# Fitting a nanobody to an RHS repeat protein

How does a binder cover a surface that is partly oily and partly polar? This site, on an RHS repeat domain-containing protein from Gammaproteobacteria, mixes tyrosines and leucines with charged arginines across its strands and loops. All structures here are modeled, so read every effect on binding as a prediction, not a measurement.

Target sequence: VNTRYEYDGLGNLTRLVSPDSGTTTFEHDAAGNVIRRTDARGTVTEYRYDALNRLIERHSPSDPSLDVQYRYDLTADGNKGIGRL

Starting nanobody (VHH): QVQLQESGGGLVQAGGSLRLSCAASGTISDDDIYGWYRQAPGKERELVASITYSGDTDYADSVKGRFTISRDNAKNTVYLQMNSLKPEDTAVYYCAVLTLSLSETLPPKKYWGQGTQVTVSS

Numbering runs sequentially along each chain, not by an antibody scheme. Every replacement is in the binder, and each variant is compared with the baseline, the best design so far.

## L98V and P108Y

In the binder's CDR3 loop, Leu98 rests on target Leu13, and Pro108 on target Phe26, Val34 and Arg37. Where does this variant land relative to the baseline?

Below it, by prediction. No reliable pose emerges, so contacts cannot explain the drop.

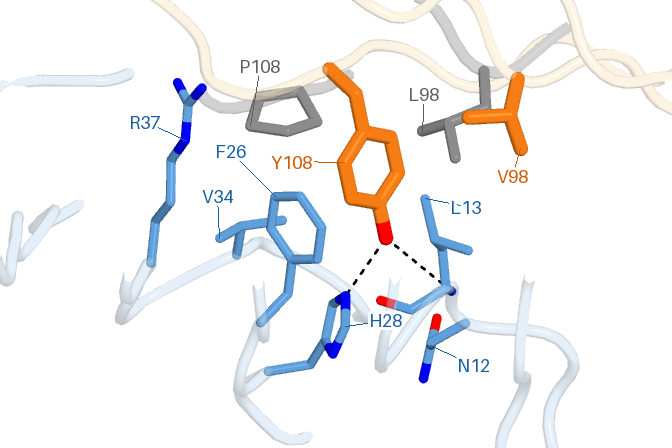
P108Y and L98V, old side chains gray and new ones orange, with target residues including Leu13, Phe26 and Val34 in blue. Throughout, dashed lines are the polar contacts of just the one model drawn; the text goes by what most predictions agree on, which may be fewer bonds.

## S50G, L98F and L100I

Binder Ser50 grazes target Tyr7, Leu98 meets target Leu13, and Leu100 brushes target Tyr5, Leu13 and Leu16. Keep or toss these replacements?

Toss; predicted binding worsens. The binder's placement is too uncertain to show why.

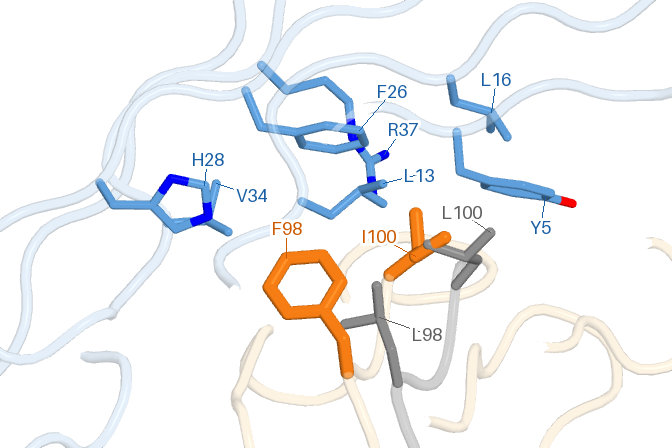
L100I and L98F near target Tyr5, Leu13 and Leu16.

## T52I, S101F and S103D

Binder Thr52, in CDR2, lies against target Tyr5. In CDR3, the Ser101 backbone hydrogen-bonds to target Arg37, while Ser103 has no lasting partner. Does this variant outperform the baseline?

No, they are predicted to perform alike, and the baseline stays. Ile52 still meets Tyr5, Phe101 only skims Arg37, and Asp103 remains free. The lost hydrogen bond seems dispensable here.

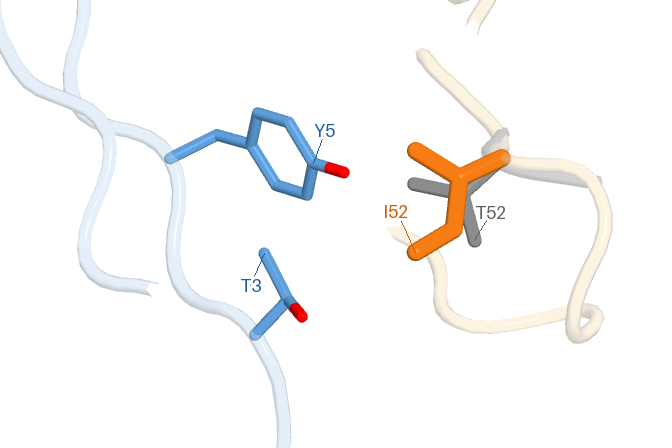
T52I beside target Thr3 and Tyr5.

## T52M and L100Q

Binder Thr52 contacts target Tyr5, and Leu100 lightly touches target Tyr5, Leu13 and Leu16. Is this variant a stronger binder or a weaker one?

A weaker one, as computed. It lacks a dependable pose, leaving the cause open.

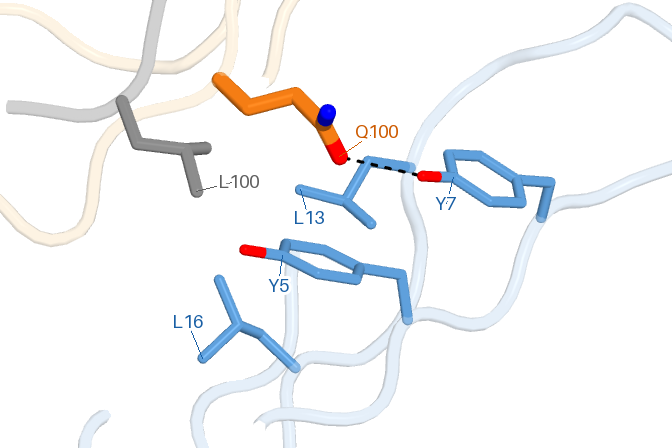
L100Q near target Tyr5, Leu13 and Leu16.

## I33L, T52S and D58N

Binder Ile33, in CDR1, and Thr52 both lean on target Tyr5, while Asp58, in CDR2, grazes target Tyr5 and Tyr7. Are these replacements likely to make the binder stickier?

Yes, far stickier by prediction, and this becomes the baseline. Leu33 reaches target Leu13 as well as Tyr5, Ser52 retains Tyr5, and Asn58 settles against Tyr7. Binder Ser50 gains a hydrogen bond to Tyr7, and Asp56 meets target Thr3. A closer fit around the tyrosines probably helps, though no single replacement can take the credit.

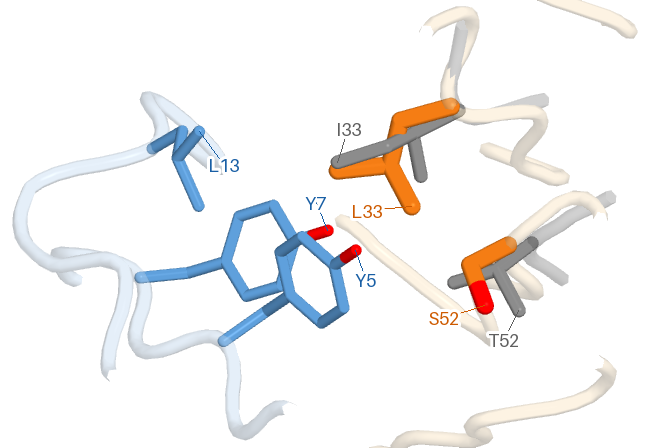
I33L and T52S with target Tyr5, Tyr7 and Leu13.

## N58D and T105E

Binder Asn58 sits against target Tyr7, and Thr105, in CDR3, hydrogen-bonds to target Arg58. What is the verdict: tighter, looser or the same?

Looser, in the model. Asp58 only brushes target Tyr5 and Tyr7, and Glu105 only skims target Arg58 and Tyr70, forming no salt bridge. These losses may outweigh binder Leu33's new contact with Tyr7.

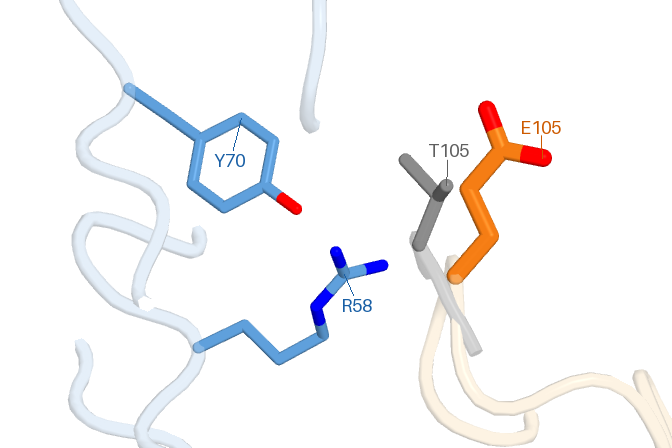
T105E beside target Arg58 and Tyr70.

## D56I and L98I

Binder Asp56, in CDR2, touches target Thr3 and hydrogen-bonds to its backbone; Leu98 rests on target Leu13. Where does this variant stand against the baseline?

Above it in predicted binding, so both replacements carry forward. Ile56 covers target Thr3 and Tyr5, while Ile98 just grazes target Tyr7 and Leu13. Hydrogen bonds appear from binder Asn58 to the Tyr5 backbone and from Lys110 to target Asn12, and binder Pro107 reaches target Val34. The gain may be spread across these contacts.

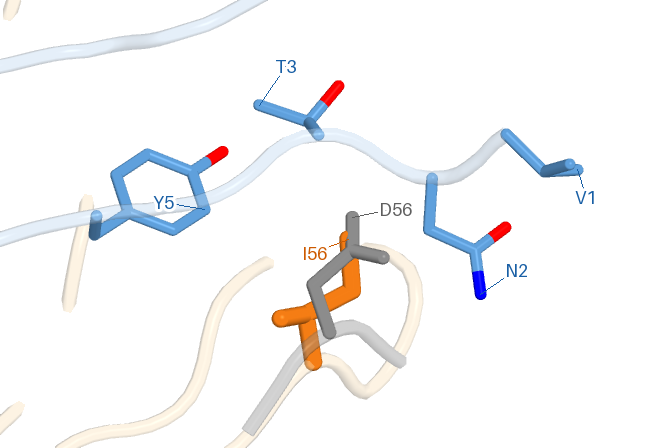
D56I with target Asn2, Thr3 and Tyr5.

## L33I and S50K

Binder Leu33 spans target Tyr5 and Leu13, and Ser50, in CDR2, touches and hydrogen-bonds to target Tyr7. Is this pair one to keep or toss?

Toss; computed binding worsens sharply, with no trustworthy pose. Lysine may be too long for serine's place, but its effect is not isolated.

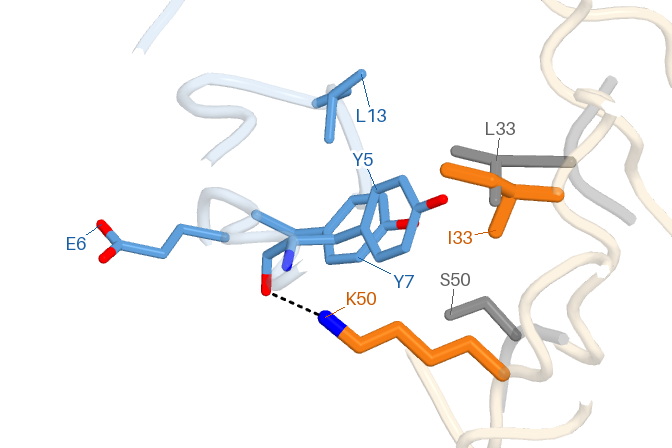
L33I and S50K near target Tyr5, Tyr7 and Leu13.

## I56L and S101L

Binder Ile56 covers target Thr3 and Tyr5, and the Ser101 backbone bonds to target Arg37. Does this variant outdo the baseline?

No, it is predicted to underperform badly. Leu56 keeps the same partners, but Leu101 disengages and binder Asn58 loses its bond to the Tyr5 backbone. Since the Ser101 bond seems dispensable in the S101F variant, the contacts explain this drop only partly.

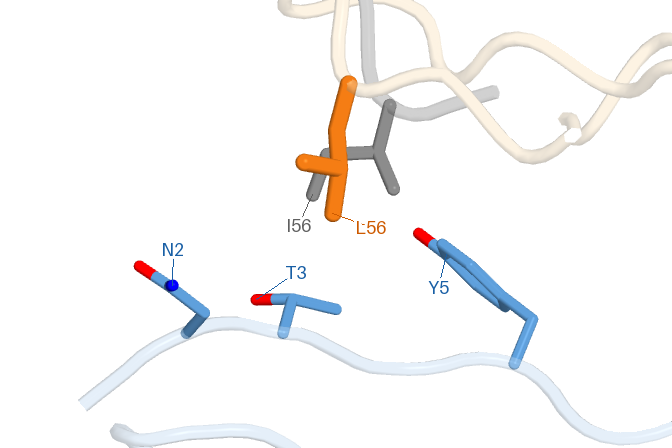
I56L beside target Asn2, Thr3 and Tyr5.

## L100E and L106I

In CDR3, binder Leu100 brushes target Tyr5, Leu13 and Leu16, and the Leu106 backbone bonds to target Arg37. Which describes this variant better, stronger or weaker?

Weaker, by prediction. Neither new residue holds a steady contact. Binder Glu104 loses its hydrogen bond to Arg37, and Thr105 those to target Tyr47 and Arg58, suggesting that the loop shifts.

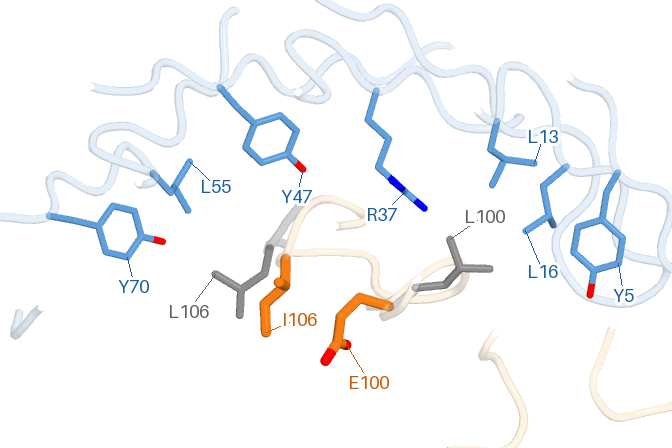
L106I and L100E with target Leu13, Leu16, Arg37 and Tyr47.

## E104S and K110Y

In CDR3, binder Glu104 bonds through its backbone to target Arg37, and Lys110 hydrogen-bonds to target Asn12. Is a stickier binder likely?

Yes, predicted binding improves, making this the baseline. Ser104 keeps the backbone bond. Tyr110 lies against Asn12 and hydrogen-bonds to target His28 and the target's Leu13 backbone. Binder Ile56 adds target Asn2, and Leu106 takes over Thr105's packing against target Arg58. Tyrosine's ring and hydroxyl plausibly suit this partly polar patch, though E104S may contribute.

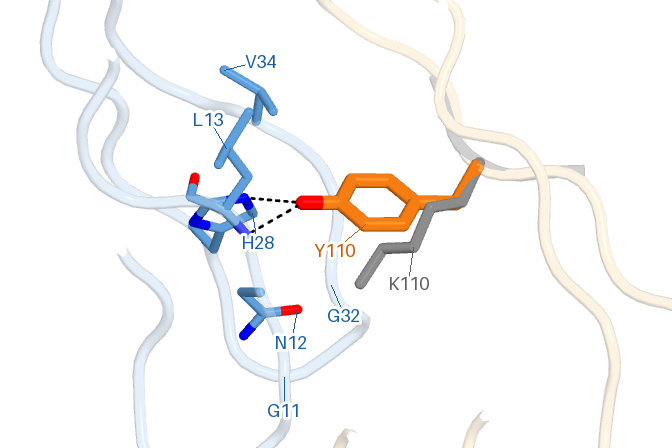
K110Y among target Asn12, Leu13 and His28.

## S52E and S104A

Binder Ser52 touches target Tyr5, and the Ser104 backbone bonds to target Arg37. Is binding now tighter, looser or unchanged?

Much looser, as modeled. Glu52 still meets Tyr5, while Ala104 touches target Thr45 and bonds through its backbone to target Tyr47. Although CDR3 gains other backbone bonds, binder Ile56 loses target Thr3 and Tyr5, and Asn58 loses target Tyr7. The longer, charged glutamate may unseat CDR2.

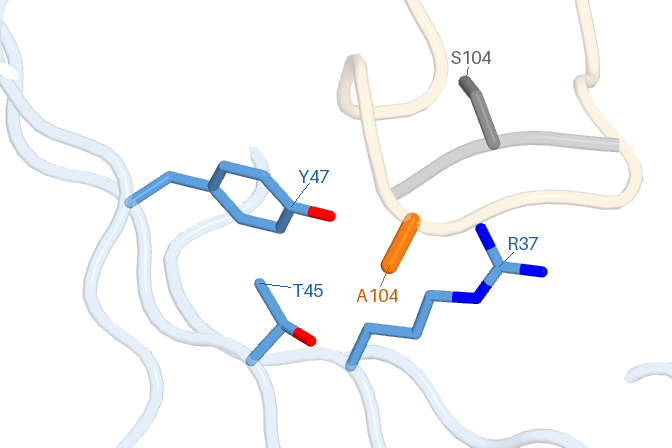
S104A near target Arg37, Thr45 and Tyr47.

## L33F and L106I

Binder Leu33 contacts target Tyr5 and Leu13; Leu106 rests on target Arg58, its backbone bonded to target Arg37. Where does this variant land?

Far below the baseline, by prediction. Without a credible pose, neither replacement can be singled out.

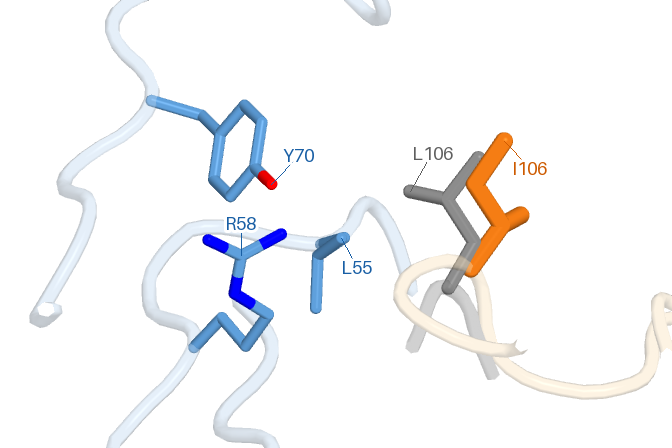
L106I near target Leu55, Arg58 and Tyr70.

## I98V and P108E

Binder Ile98 grazes target Tyr7 and Leu13, and Pro108 nestles against target Phe26 and Val34. Should these replacements be kept or tossed?

Tossed; expected binding falls steeply. Val98 loses contact. Glu108 retains Phe26 and forms a salt bridge with target Arg37, but both it and binder Pro107 leave Val34, and Tyr110 loses its bond to target His28. Charge pairing may be a poor substitute for proline's rigid, nonpolar ring.

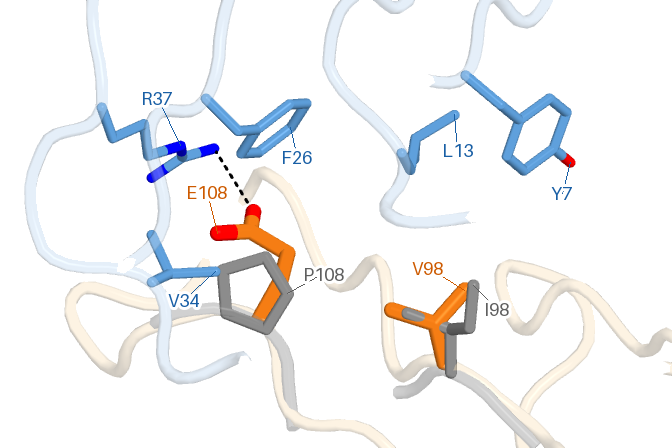
P108E and I98V with target Leu13, Phe26, Val34 and Arg37.

## I56D, L100I and L106F

Binder Ile56 covers target Asn2, Thr3 and Tyr5. The Leu100 and Leu106 backbones bond to target Arg37, and Leu106 also touches target Arg58. Does this variant beat the baseline?

No, computed binding is similar, and the baseline stays. Asp56 retains only Asn2, Ile100 meets target Leu13 and Leu16, and Phe106 preserves leucine's contacts. Gains in CDR3 may offset losses in CDR2.

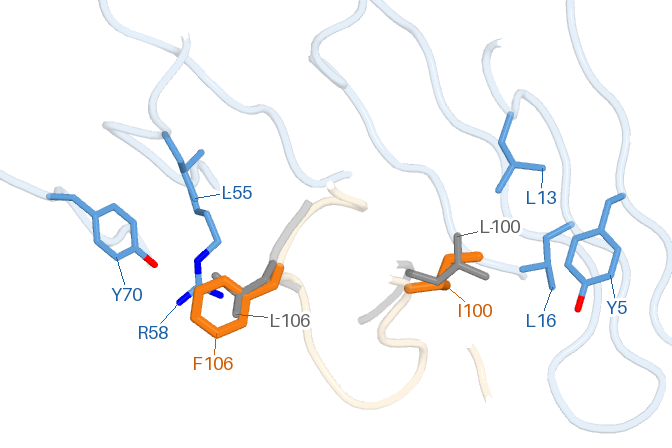
L106F and L100I with target Leu13, Leu16 and Arg58.

## I98T, L106F and Y110Q

Binder Ile98 skims target Tyr7 and Leu13, Leu106 engages target Arg37 and Arg58, and Tyr110 holds target Asn12, Leu13 and His28. Is the result a stronger binder or a weaker one?

A much weaker one, by prediction. Thr98 disengages, Phe106 merely brushes target Arg37, Tyr47 and Tyr70, and Gln110 just reaches target Gly11 and Asn12. Losing tyrosine's hydrogen bonds probably contributes.

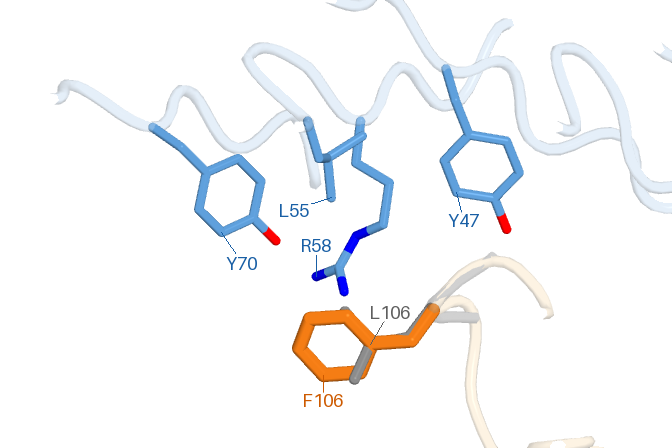
L106F near target Tyr47, Arg58 and Tyr70.

## I56D, N58D and Y110R

Binder Ile56 spans target Asn2, Thr3 and Tyr5; Asn58 engages target Tyr7 and the Tyr5 backbone; Tyr110 contacts target Asn12, Leu13 and His28. Is this variant likely to be stickier?

No, it is expected to be far less sticky. Asp56 keeps only Asn2, and Asp58 scarcely reaches the tyrosines. Arg110 bonds to Asn12 and the target's Gly11 backbone, but gives up Leu13 and His28. Both CDR2 and CDR3 appear to loosen.

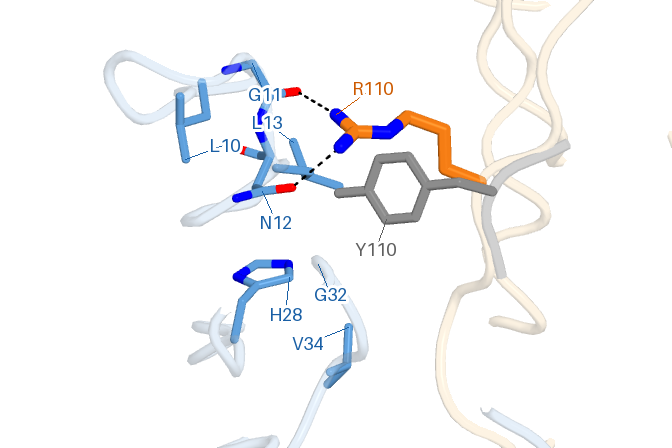
Y110R among target Gly11, Asn12, Leu13 and His28.

## S52R, I56M and L106T

Binder Ser52 touches target Tyr5, Ile56 covers target Asn2, Thr3 and Tyr5, and Leu106 engages target Arg37 and Arg58. Tighter, looser or the same?

Far looser, as computed. No pose is reliable, so crowding by arginine at position 52 is only a guess.

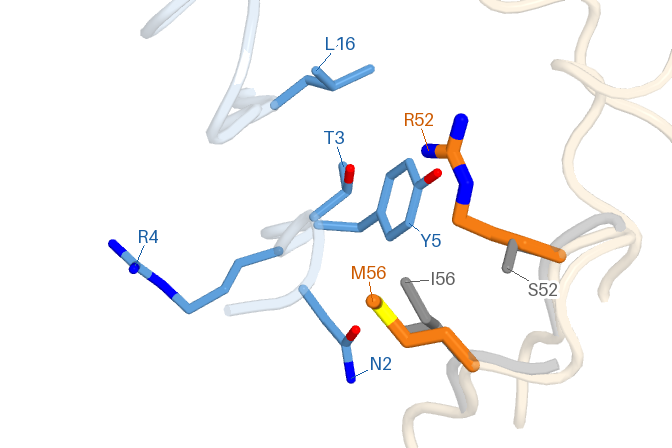
I56M and S52R, laid onto the baseline's pose, near target Asn2, Thr3 and Tyr5.

## What does this target want?

The best design carries I33L, T52S, D56I, D58N, L98I, E104S and K110Y. It is predicted to bind far better than the starting nanobody, with a confidently modeled interface.

Final sequence: QVQLQESGGGLVQAGGSLRLSCAASGTISDDDLYGWYRQAPGKERELVASISYSGITNYADSVKGRFTISRDNAKNTVYLQMNSLKPEDTAVYYCAVITLSLSSTLPPKYYWGQGTQVTVSS

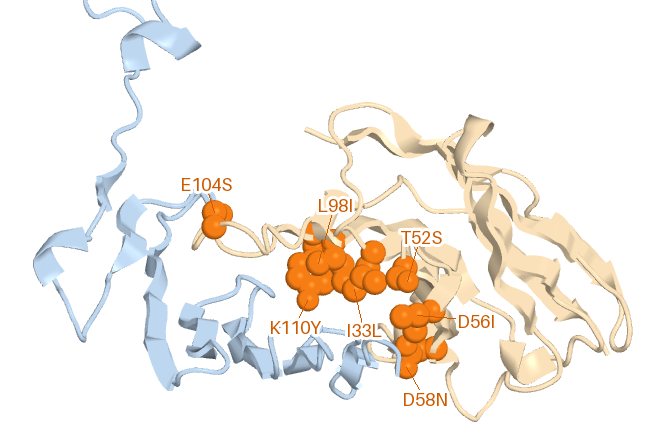
The final complex, target pale blue and binder pale orange, with side chains that differ from the start as orange spheres.

Around target Tyr5 and Tyr7, the predictions favor uncharged binder residues: aliphatic Leu33 and Ile56, small Ser50 and Ser52, and hydrogen-bonding Asn58. From the framework, binder Leu47 also meets target Tyr7, and Tyr37 bonds to the target's Gly11 backbone.

In CDR3, they favor a backbone shaped to hydrogen-bond with target Arg37, Thr105 beside target Arg58, and rigid Pro107 and Pro108 over target Phe26, Val34, Tyr47 and Leu55. At binder position 110, they favor a ring with a polar tip that reaches target His28.

Because the replacements come in groups, lessons about single positions remain inferences. Still, the predictions disfavor variants with long, charged side chains at binder positions 50 or 52, aspartate at 58, or glutamate at 100, 105 or 108, even where a target arginine lies close by.